# Substitutions in a nanobody against a Roadblock/LAMTOR2 domain protein

The target is a Roadblock/LAMTOR2 domain-containing protein from a Bacillota bacterium: MDYKVMLDGTLKKVEGVLTVSFCGVDGLGIANSTYPVLPPNLEIGDAQVATFIVHKRDSLKQIGVEGFVEDITIAGRYVVLIRMVSDDYFVSMICSQLVNIKKARYHLFLLAEQLKREIT

The starting binder is a nanobody of 126 residues: QVQLVESGGGLVQAGGSLRLSCAASGNLPKLYIMGWYRQTPGSQRELVATIALAKGGSAGNTNYVDSVKGRFTISGDNAKNTVYLQMSSLKPEDTAVYYCNLELIKARGSGGDNYWGQGTQVTVSS

Folding the sequences together gives this model.
Amino acid sequence: MDYKVMLDGTLKKVEGVLTVSFCGVDGLGIANSTYPVLPPNLEIGDAQVATFIVHKRDSLKQIGVEGFVEDITIAGRYVVLIRMVSDDYFVSMICSQLVNIKKARYHLFLLAEQLKREIT
Amino acid sequence: QVQLVESGGGLVQAGGSLRLSCAASGNLPKLYIMGWYRQTPGSQRELVATIALAKGGSAGNTNYVDSVKGRFTISGDNAKNTVYLQMSSLKPEDTAVYYCNLELIKARGSGGDNYWGQGTQVTVSS
Repeated sequence: MDYKVMLDGTLKKVEGVLTVSFCGVDGLGIANSTYPVLPPNLEIGDAQVATFIVHKRDSLKQIGVEGFVEDITIAGRYVVLIRMVSDDYFVSMICSQLVNIKKARYHLFLLAEQLKREIT
Repeated sequence: QVQLVESGGGLVQAGGSLRLSCAASGNLPKLYIMGWYRQTPGSQRELVATIALAKGGSAGNTNYVDSVKGRFTISGDNAKNTVYLQMSSLKPEDTAVYYCNLELIKARGSGGDNYWGQGTQVTVSS
């Protein structure tokens, strides 16, 4: 199985998805796929997303909420989707504000489930 | 259950080049990360470069520490279960023992298991 093929496939299925990443919570990117021309100043921020996950998960645990699975963040002109593959790995999307959020979320879930099966 | 064998270290003058190899054998997983770390006496092992690999597939992302970007290149040969570190424009501060690492990617649990090679000495003289 080729990581890049899986991520490219996911990127192509939803109009408005700009990046798809597979990354460890340690901030080391495993693979990514990007739309050919990204908006100015937009960067693939795998390390920053990893930091966000660790901090959010830790904060929720302190108030008794465990089992972090996904996040949907709407920020300015973007929607950022995160889905855990395992305690140690995640997939993410950066999407334009015009994205069909339900469709993007669904395809990110399918990608996460496929990767979960591959990393055993 | 995974074994790593490094080769290619040695003595080289500043500005020179070396190519390190690491061959993996044993029960390899479907998805894993291989890479190179280096260590000088009295310090912790430092990341140099990593490459994500899929058994029977293409290589994924590479990652480099800033100090080697543009000078070192990591690549993989999935058919041989081997990764290479091409080191160019070597500097005396690159002198270290270089260790090959393989990290298993797991669906559950914290972190992946790591396997380490024996290390190979790289010495860069001025």

The site on the target includes the strand residues F22, I30, A31, N32, S86 and Y89, the loop from D26 to G29, and D88. Both ends of the chain contribute too, from M1 to K4 and from E118 to T120. Residues are numbered sequentially along each chain, with no antibody numbering scheme.

Every structure and every effect on binding here is a computed estimate, and nothing has been measured. Each step makes its substitutions in the running best. At first that is the starting nanobody, which the prediction cannot place reliably on the target.

1. Does L31V/G111D improve binding, or is it a liability? It's a predicted liability. The binder's CDR1 leucine becomes a shorter, branched valine, and a flexible CDR3 glycine becomes a negatively charged aspartate. The placement is uncertain both before and after, so there are no dependable contacts to explain the drop, and the starting design stays.

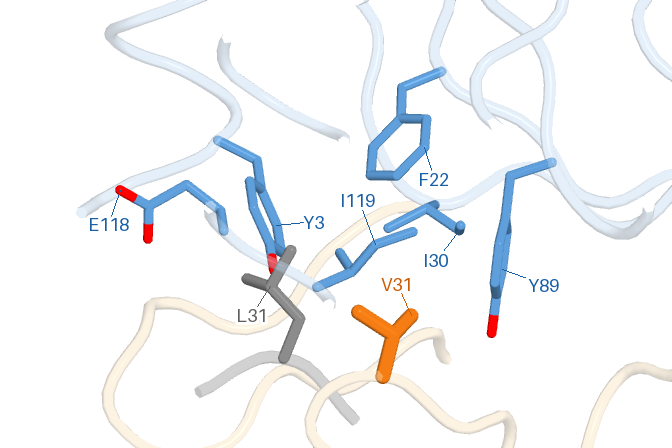
L31V beside target residues including Y3, F22, I30 and I119, with the old side chain in gray, the new one in orange and the target's residues in blue. The close-ups each come from a single predicted structure, whose polar contacts are dashed; the text goes by what most predictions agree on, which may be fewer bonds.

2. In terms of binding, is the K106R/R108P variant an improvement or a regression over the running best? A regression, by prediction. In the binder's CDR3, position 106 keeps its positive charge, while 108 trades its own for a proline that restricts the backbone. The binder still has no settled position, so the cause is unclear.

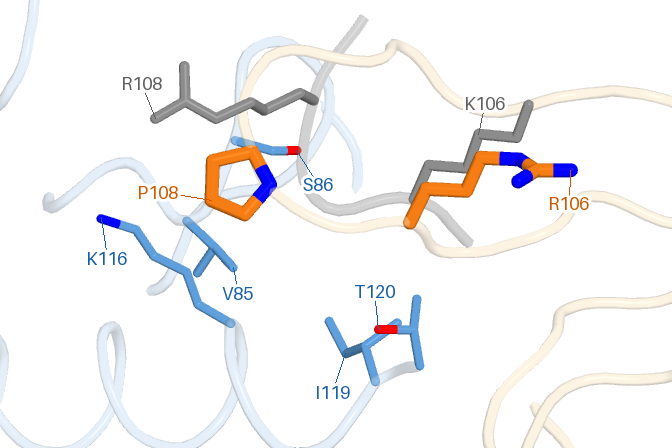
K106R/R108P, with the target's V85, S86, K116, I119 and T120.

3. Is predicted binding to the target lower or higher after A107P? Lower. Proline stiffens CDR3 and removes the backbone NH that alanine can offer to a hydrogen bond. Either change could matter, though without a trustworthy pose this is only an inference. The alanine stays.

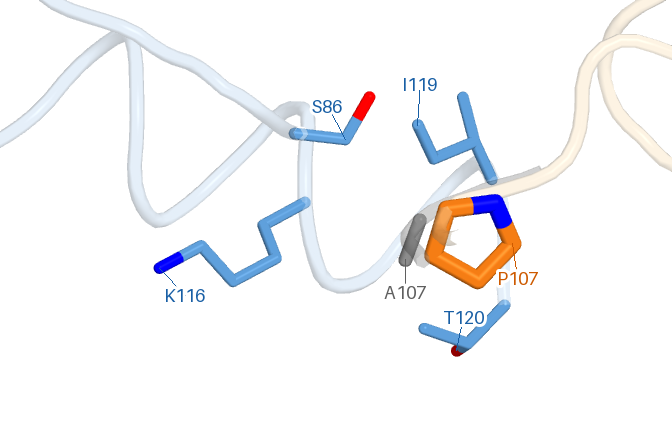
A107P, with the target's S86, K116, I119 and T120.

4. Is I105S/G109N something I'd regret ordering, binding-wise? Probably, as the computed binding gets worse. CDR3 loses a hydrophobic isoleucine to a small, polar serine, and a glycine gains an amide side chain. Losing nonpolar surface is a plausible cost, but the pose remains unresolved and the substitutions can't be judged separately.

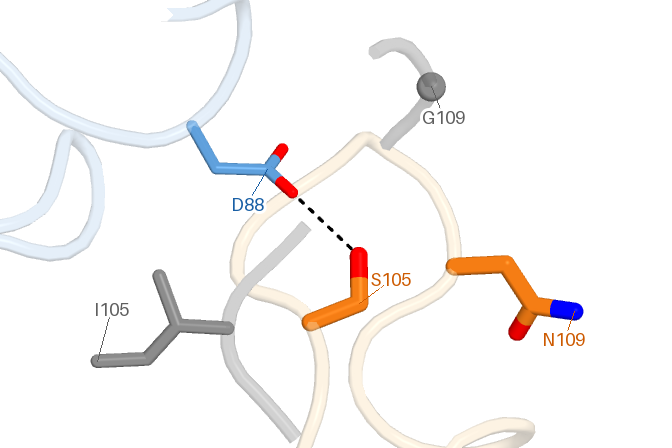
I105S/G109N and the target's D88, with the old binder laid onto the new pose.

5. Does L31I/G109S help binding or hurt it? It's predicted to hurt. Isoleucine keeps the size of the binder's L31 but branches closer to the backbone, and serine adds a small hydroxyl side chain to CDR3. Even these mild changes fare worse than the start, with no reliable interface to show why.

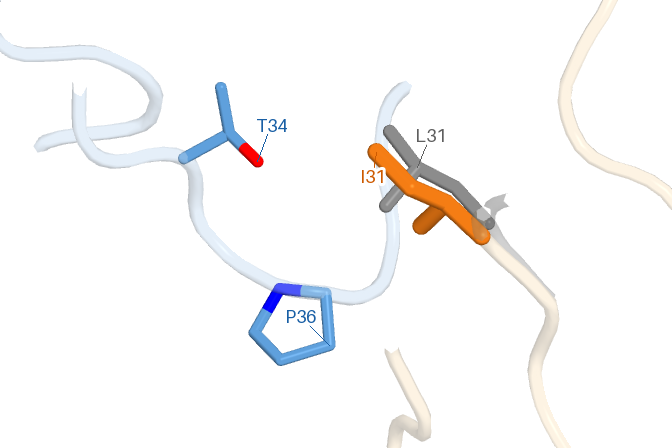
L31I and the target's T34 and P36, with the old binder laid onto the new pose.

6. For binding, is the S58D variant an improvement or a regression over the running best? Neither; it's predicted to perform about on par. This time the model is clear enough to show contacts, and the binder's D58, in CDR2, makes a backbone hydrogen bond to the target's D2. It also brings its negative charge close to that aspartate, so repulsion may offset the benefit. The substitution isn't kept.

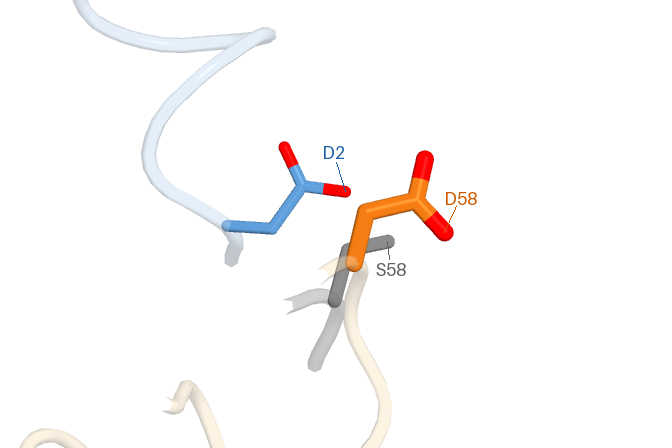
S58D and the target's D2.

7. Is binding lower or higher after L31G/S58K? Lower, in the prediction. The binder loses its side chain at 31 and gains a positive charge at 58. A lysine might seem a good match for the target's D2, but no believable pose emerges to test that idea. Every variant that replaces the binder's L31 has fared worse, though each carries another substitution as well.

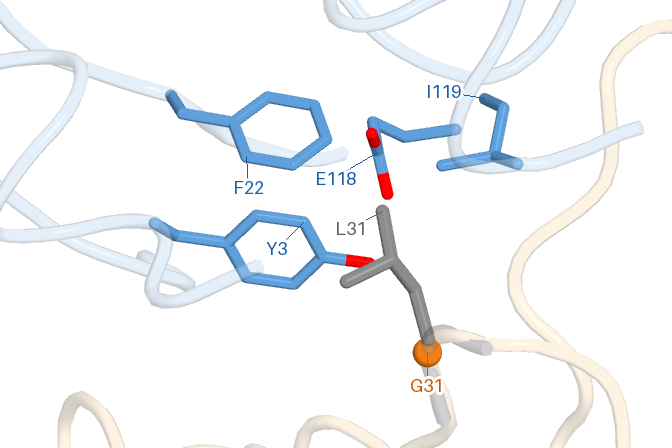
L31G, with the target's Y3, F22, E118 and I119.

8. Would I regret ordering E103R, as far as binding goes? No, it's predicted to improve binding. The substitution reverses a charge in the binder's CDR3. Where the glutamate version has no definite placement, the new R103 forms a salt bridge with the target's D26. The likely reason for the gain is that a long, positive side chain complements an aspartate that glutamate would repel. E103R becomes the running best.

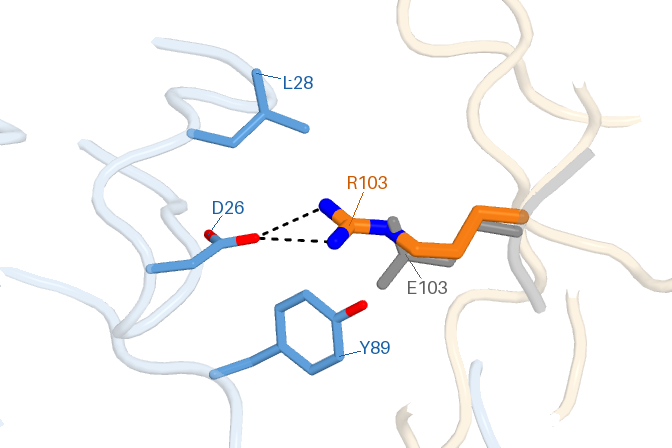
E103R, with the target's D26, L28 and Y89.

9. Does L104I improve binding, or is it a liability? It improves the modelled binding. This CDR3 residue only grazes the target's Y89, whether it is leucine or isoleucine, so the contacts don't explain the gain. Isoleucine's branching may help hold the loop in a useful shape. L104I joins E103R in the running best.

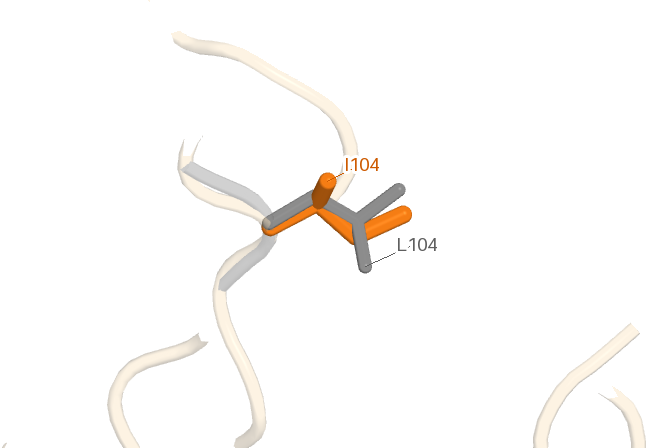
L104I, with no target residue close enough to be drawn.

10. In binding terms, is K106F/G109H an improvement or a regression over the running best? A predicted regression. The binder's K106 lies lightly against the target's S86, Y89 and I119, and phenylalanine keeps only faint contact with S86 and I119. Histidine at 109 skims the target's D88, just as glycine does. Elsewhere, the binder's framework residue N61 loses its hydrogen bond to the target's N32. The rings seem to add bulk without finding a surface to settle on, and the pair is dropped.

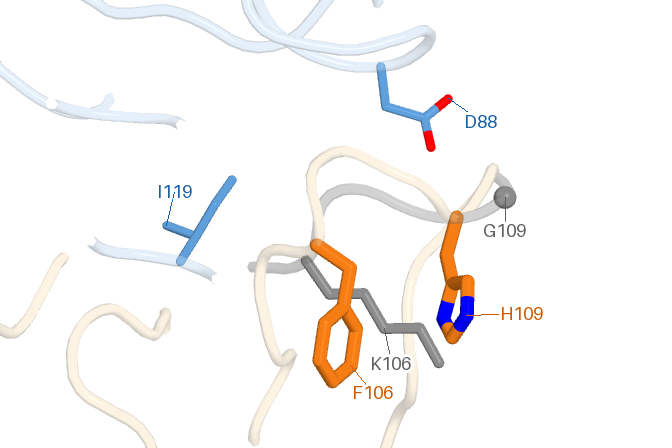
K106F/G109H, with the target's D88 and I119.

11. Is binding lower or higher after K30Y/R103Q? It's predicted to be far lower. In the running best, the binder's K30, in CDR1, sits at the edge of the target's R117 and E118, and its R103 pairs with the target's D26. With both positive charges gone, the model no longer finds a convincing pose. Neutral glutamine can't form the salt bridge, which fits the lesson of step 8, but the tyrosine may share the blame.

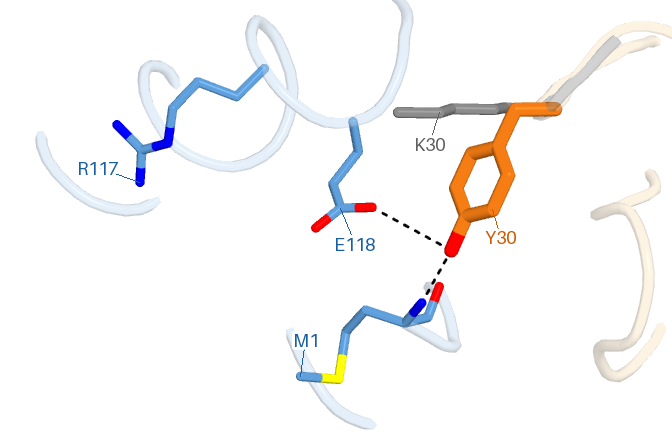
K30Y, with the target's M1, R117 and E118.

12. Is K106Y an order I'd regret, binding-wise? Very likely, since the expected binding gets much worse. The binder's lysine makes only glancing contact with the target's S86, Y89 and I119, yet tyrosine leaves the whole complex without a dependable pose. Such light contacts don't account for so large a loss. Arginine and phenylalanine also appear in poorer variants, so lysine's slim, flexible chain may suit this spot, although only tyrosine is tested alone.

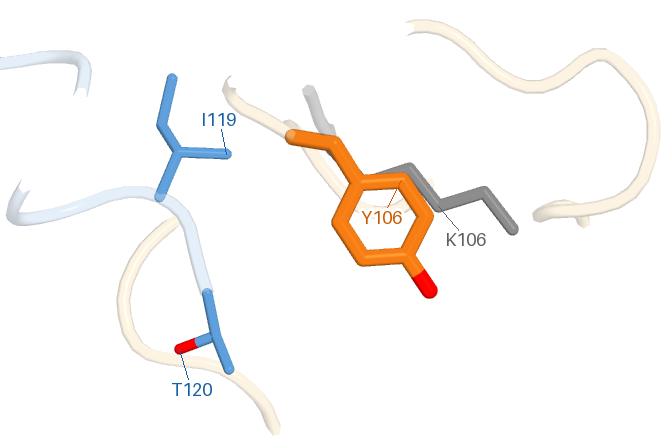
K106Y, with the target's I119 and T120.

13. Does G57L benefit binding, or is it a liability? It's a large liability in the prediction. The binder's G57, in CDR2, just brushes the target's M1, whereas leucine rests against both M1 and Y3. Meanwhile the binder's L31 comes away from the target's I119, and its L53 loses a backbone hydrogen bond to the target's Y3. The loop may need glycine's small size or backbone freedom more than it needs extra hydrophobic contact, and G57 stays.

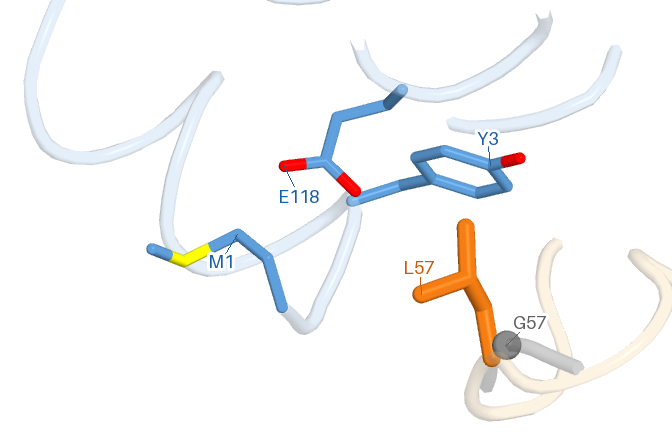
G57L and the target's M1, Y3 and E118, with the old binder laid onto the new pose.

14. For binding, is G109P/G111K an improvement or a regression over the running best? A large predicted improvement. Neither CDR3 position does much directly: proline grazes the target's D88 as glycine does, and 111 has no lasting contact before or after. The visible change is at the binder's L31, which leaves the target's I119 and nestles against F22 and I30. The binder's L53 also loses its backbone bond to the target's Y3. The same losses occur in step 13, so they can't by themselves explain that result. Replacing the glycines may stiffen CDR3 and reseat the binder, but neither substitution can be credited alone. Both are carried forward.

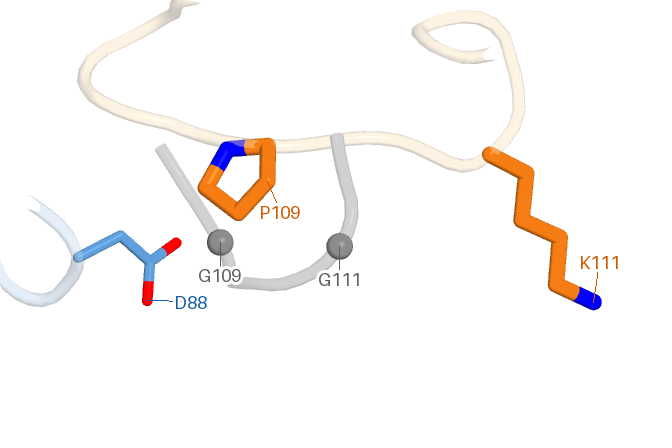
G109P/G111K and the target's D88.

15. Is binding lower or higher after A52T/K55G? Much lower, as computed. In CDR2, threonine keeps alanine's contact with the target's I30 and adds a hydrogen bond to its backbone, while position 55 stays marginal to the target's M1. The binder's N61 also gains a bond to the backbone of the target's G29. However, the binder's K30 loses a salt bridge with the target's E118, and its L31 and L47 pull away from the target's F22 and L28, respectively. The binder appears to shift, giving up more than the new bonds return, and the pair is dropped.

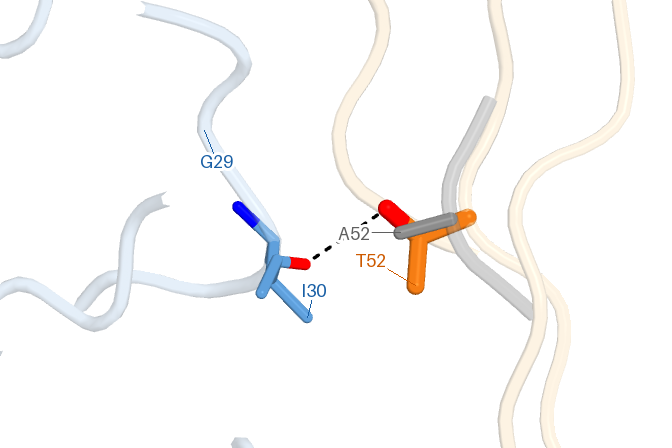
A52T, with the target's G29 and I30.

The best design overall is the one from step 14, carrying E103R/L104I/G109P/G111K. It has a confidently modelled interface and is predicted to bind far better than the start: QVQLVESGGGLVQAGGSLRLSCAASGNLPKLYIMGWYRQTPGSQRELVATIALAKGGSAGNTNYVDSVKGRFTISGDNAKNTVYLQMSSLKPEDTAVYYCNLRIIKARPSKGDNYWGQGTQVTVSS

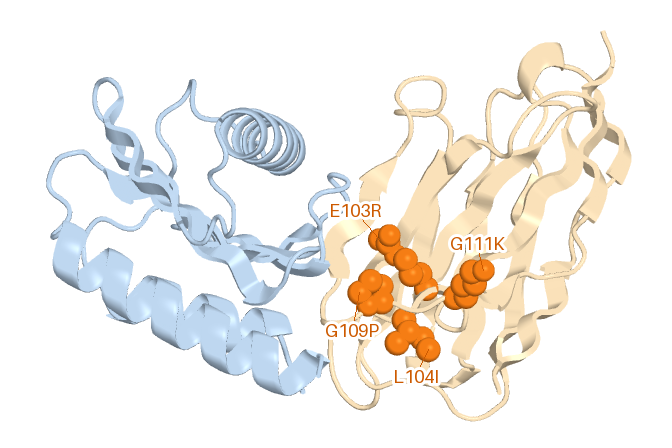
The whole final complex, with the target in pale blue, the binder in pale orange and the side chains that differ from the start as orange spheres.

So what does this target want from a binder? The predictions favor hydrophobic cover centred on the target's I30, supplied by the binder's L31, A52, A59 and I105. The binder's L31 also reaches the target's Y3 and F22, and its I105 reaches the target's Y89 and I119. The target's L28 is covered by the binder's I33, L47 and N63, and the binder's A54 adds contact with the target's Y3.

Around that core, they favor positive side chains facing the target's acids: the binder's R103 for D26, and its K30 for E118. Of these, R103 has the more direct support. Hydrogen bonds secure the edges. The binder's S58 bonds with the target's M1, D2 and Y3, its N61 with I30 and N32, its N63 with G29, and its A107 with I119. That last bond runs backbone to backbone, which may be why proline does poorly at 107. Within CDR3, the predictions also prefer isoleucine at 104 and the combination of proline at 109 with lysine at 111, although these hardly meet the target.

They argue against an acid at the binder's position 103, an aromatic ring at 106 and a leucine in place of G57, and they give no reason to replace the binder's L31. An added contact is worth judging by what happens to the rest of the interface, since both G57L and A52T/K55G gain contacts locally and are predicted to bind far worse.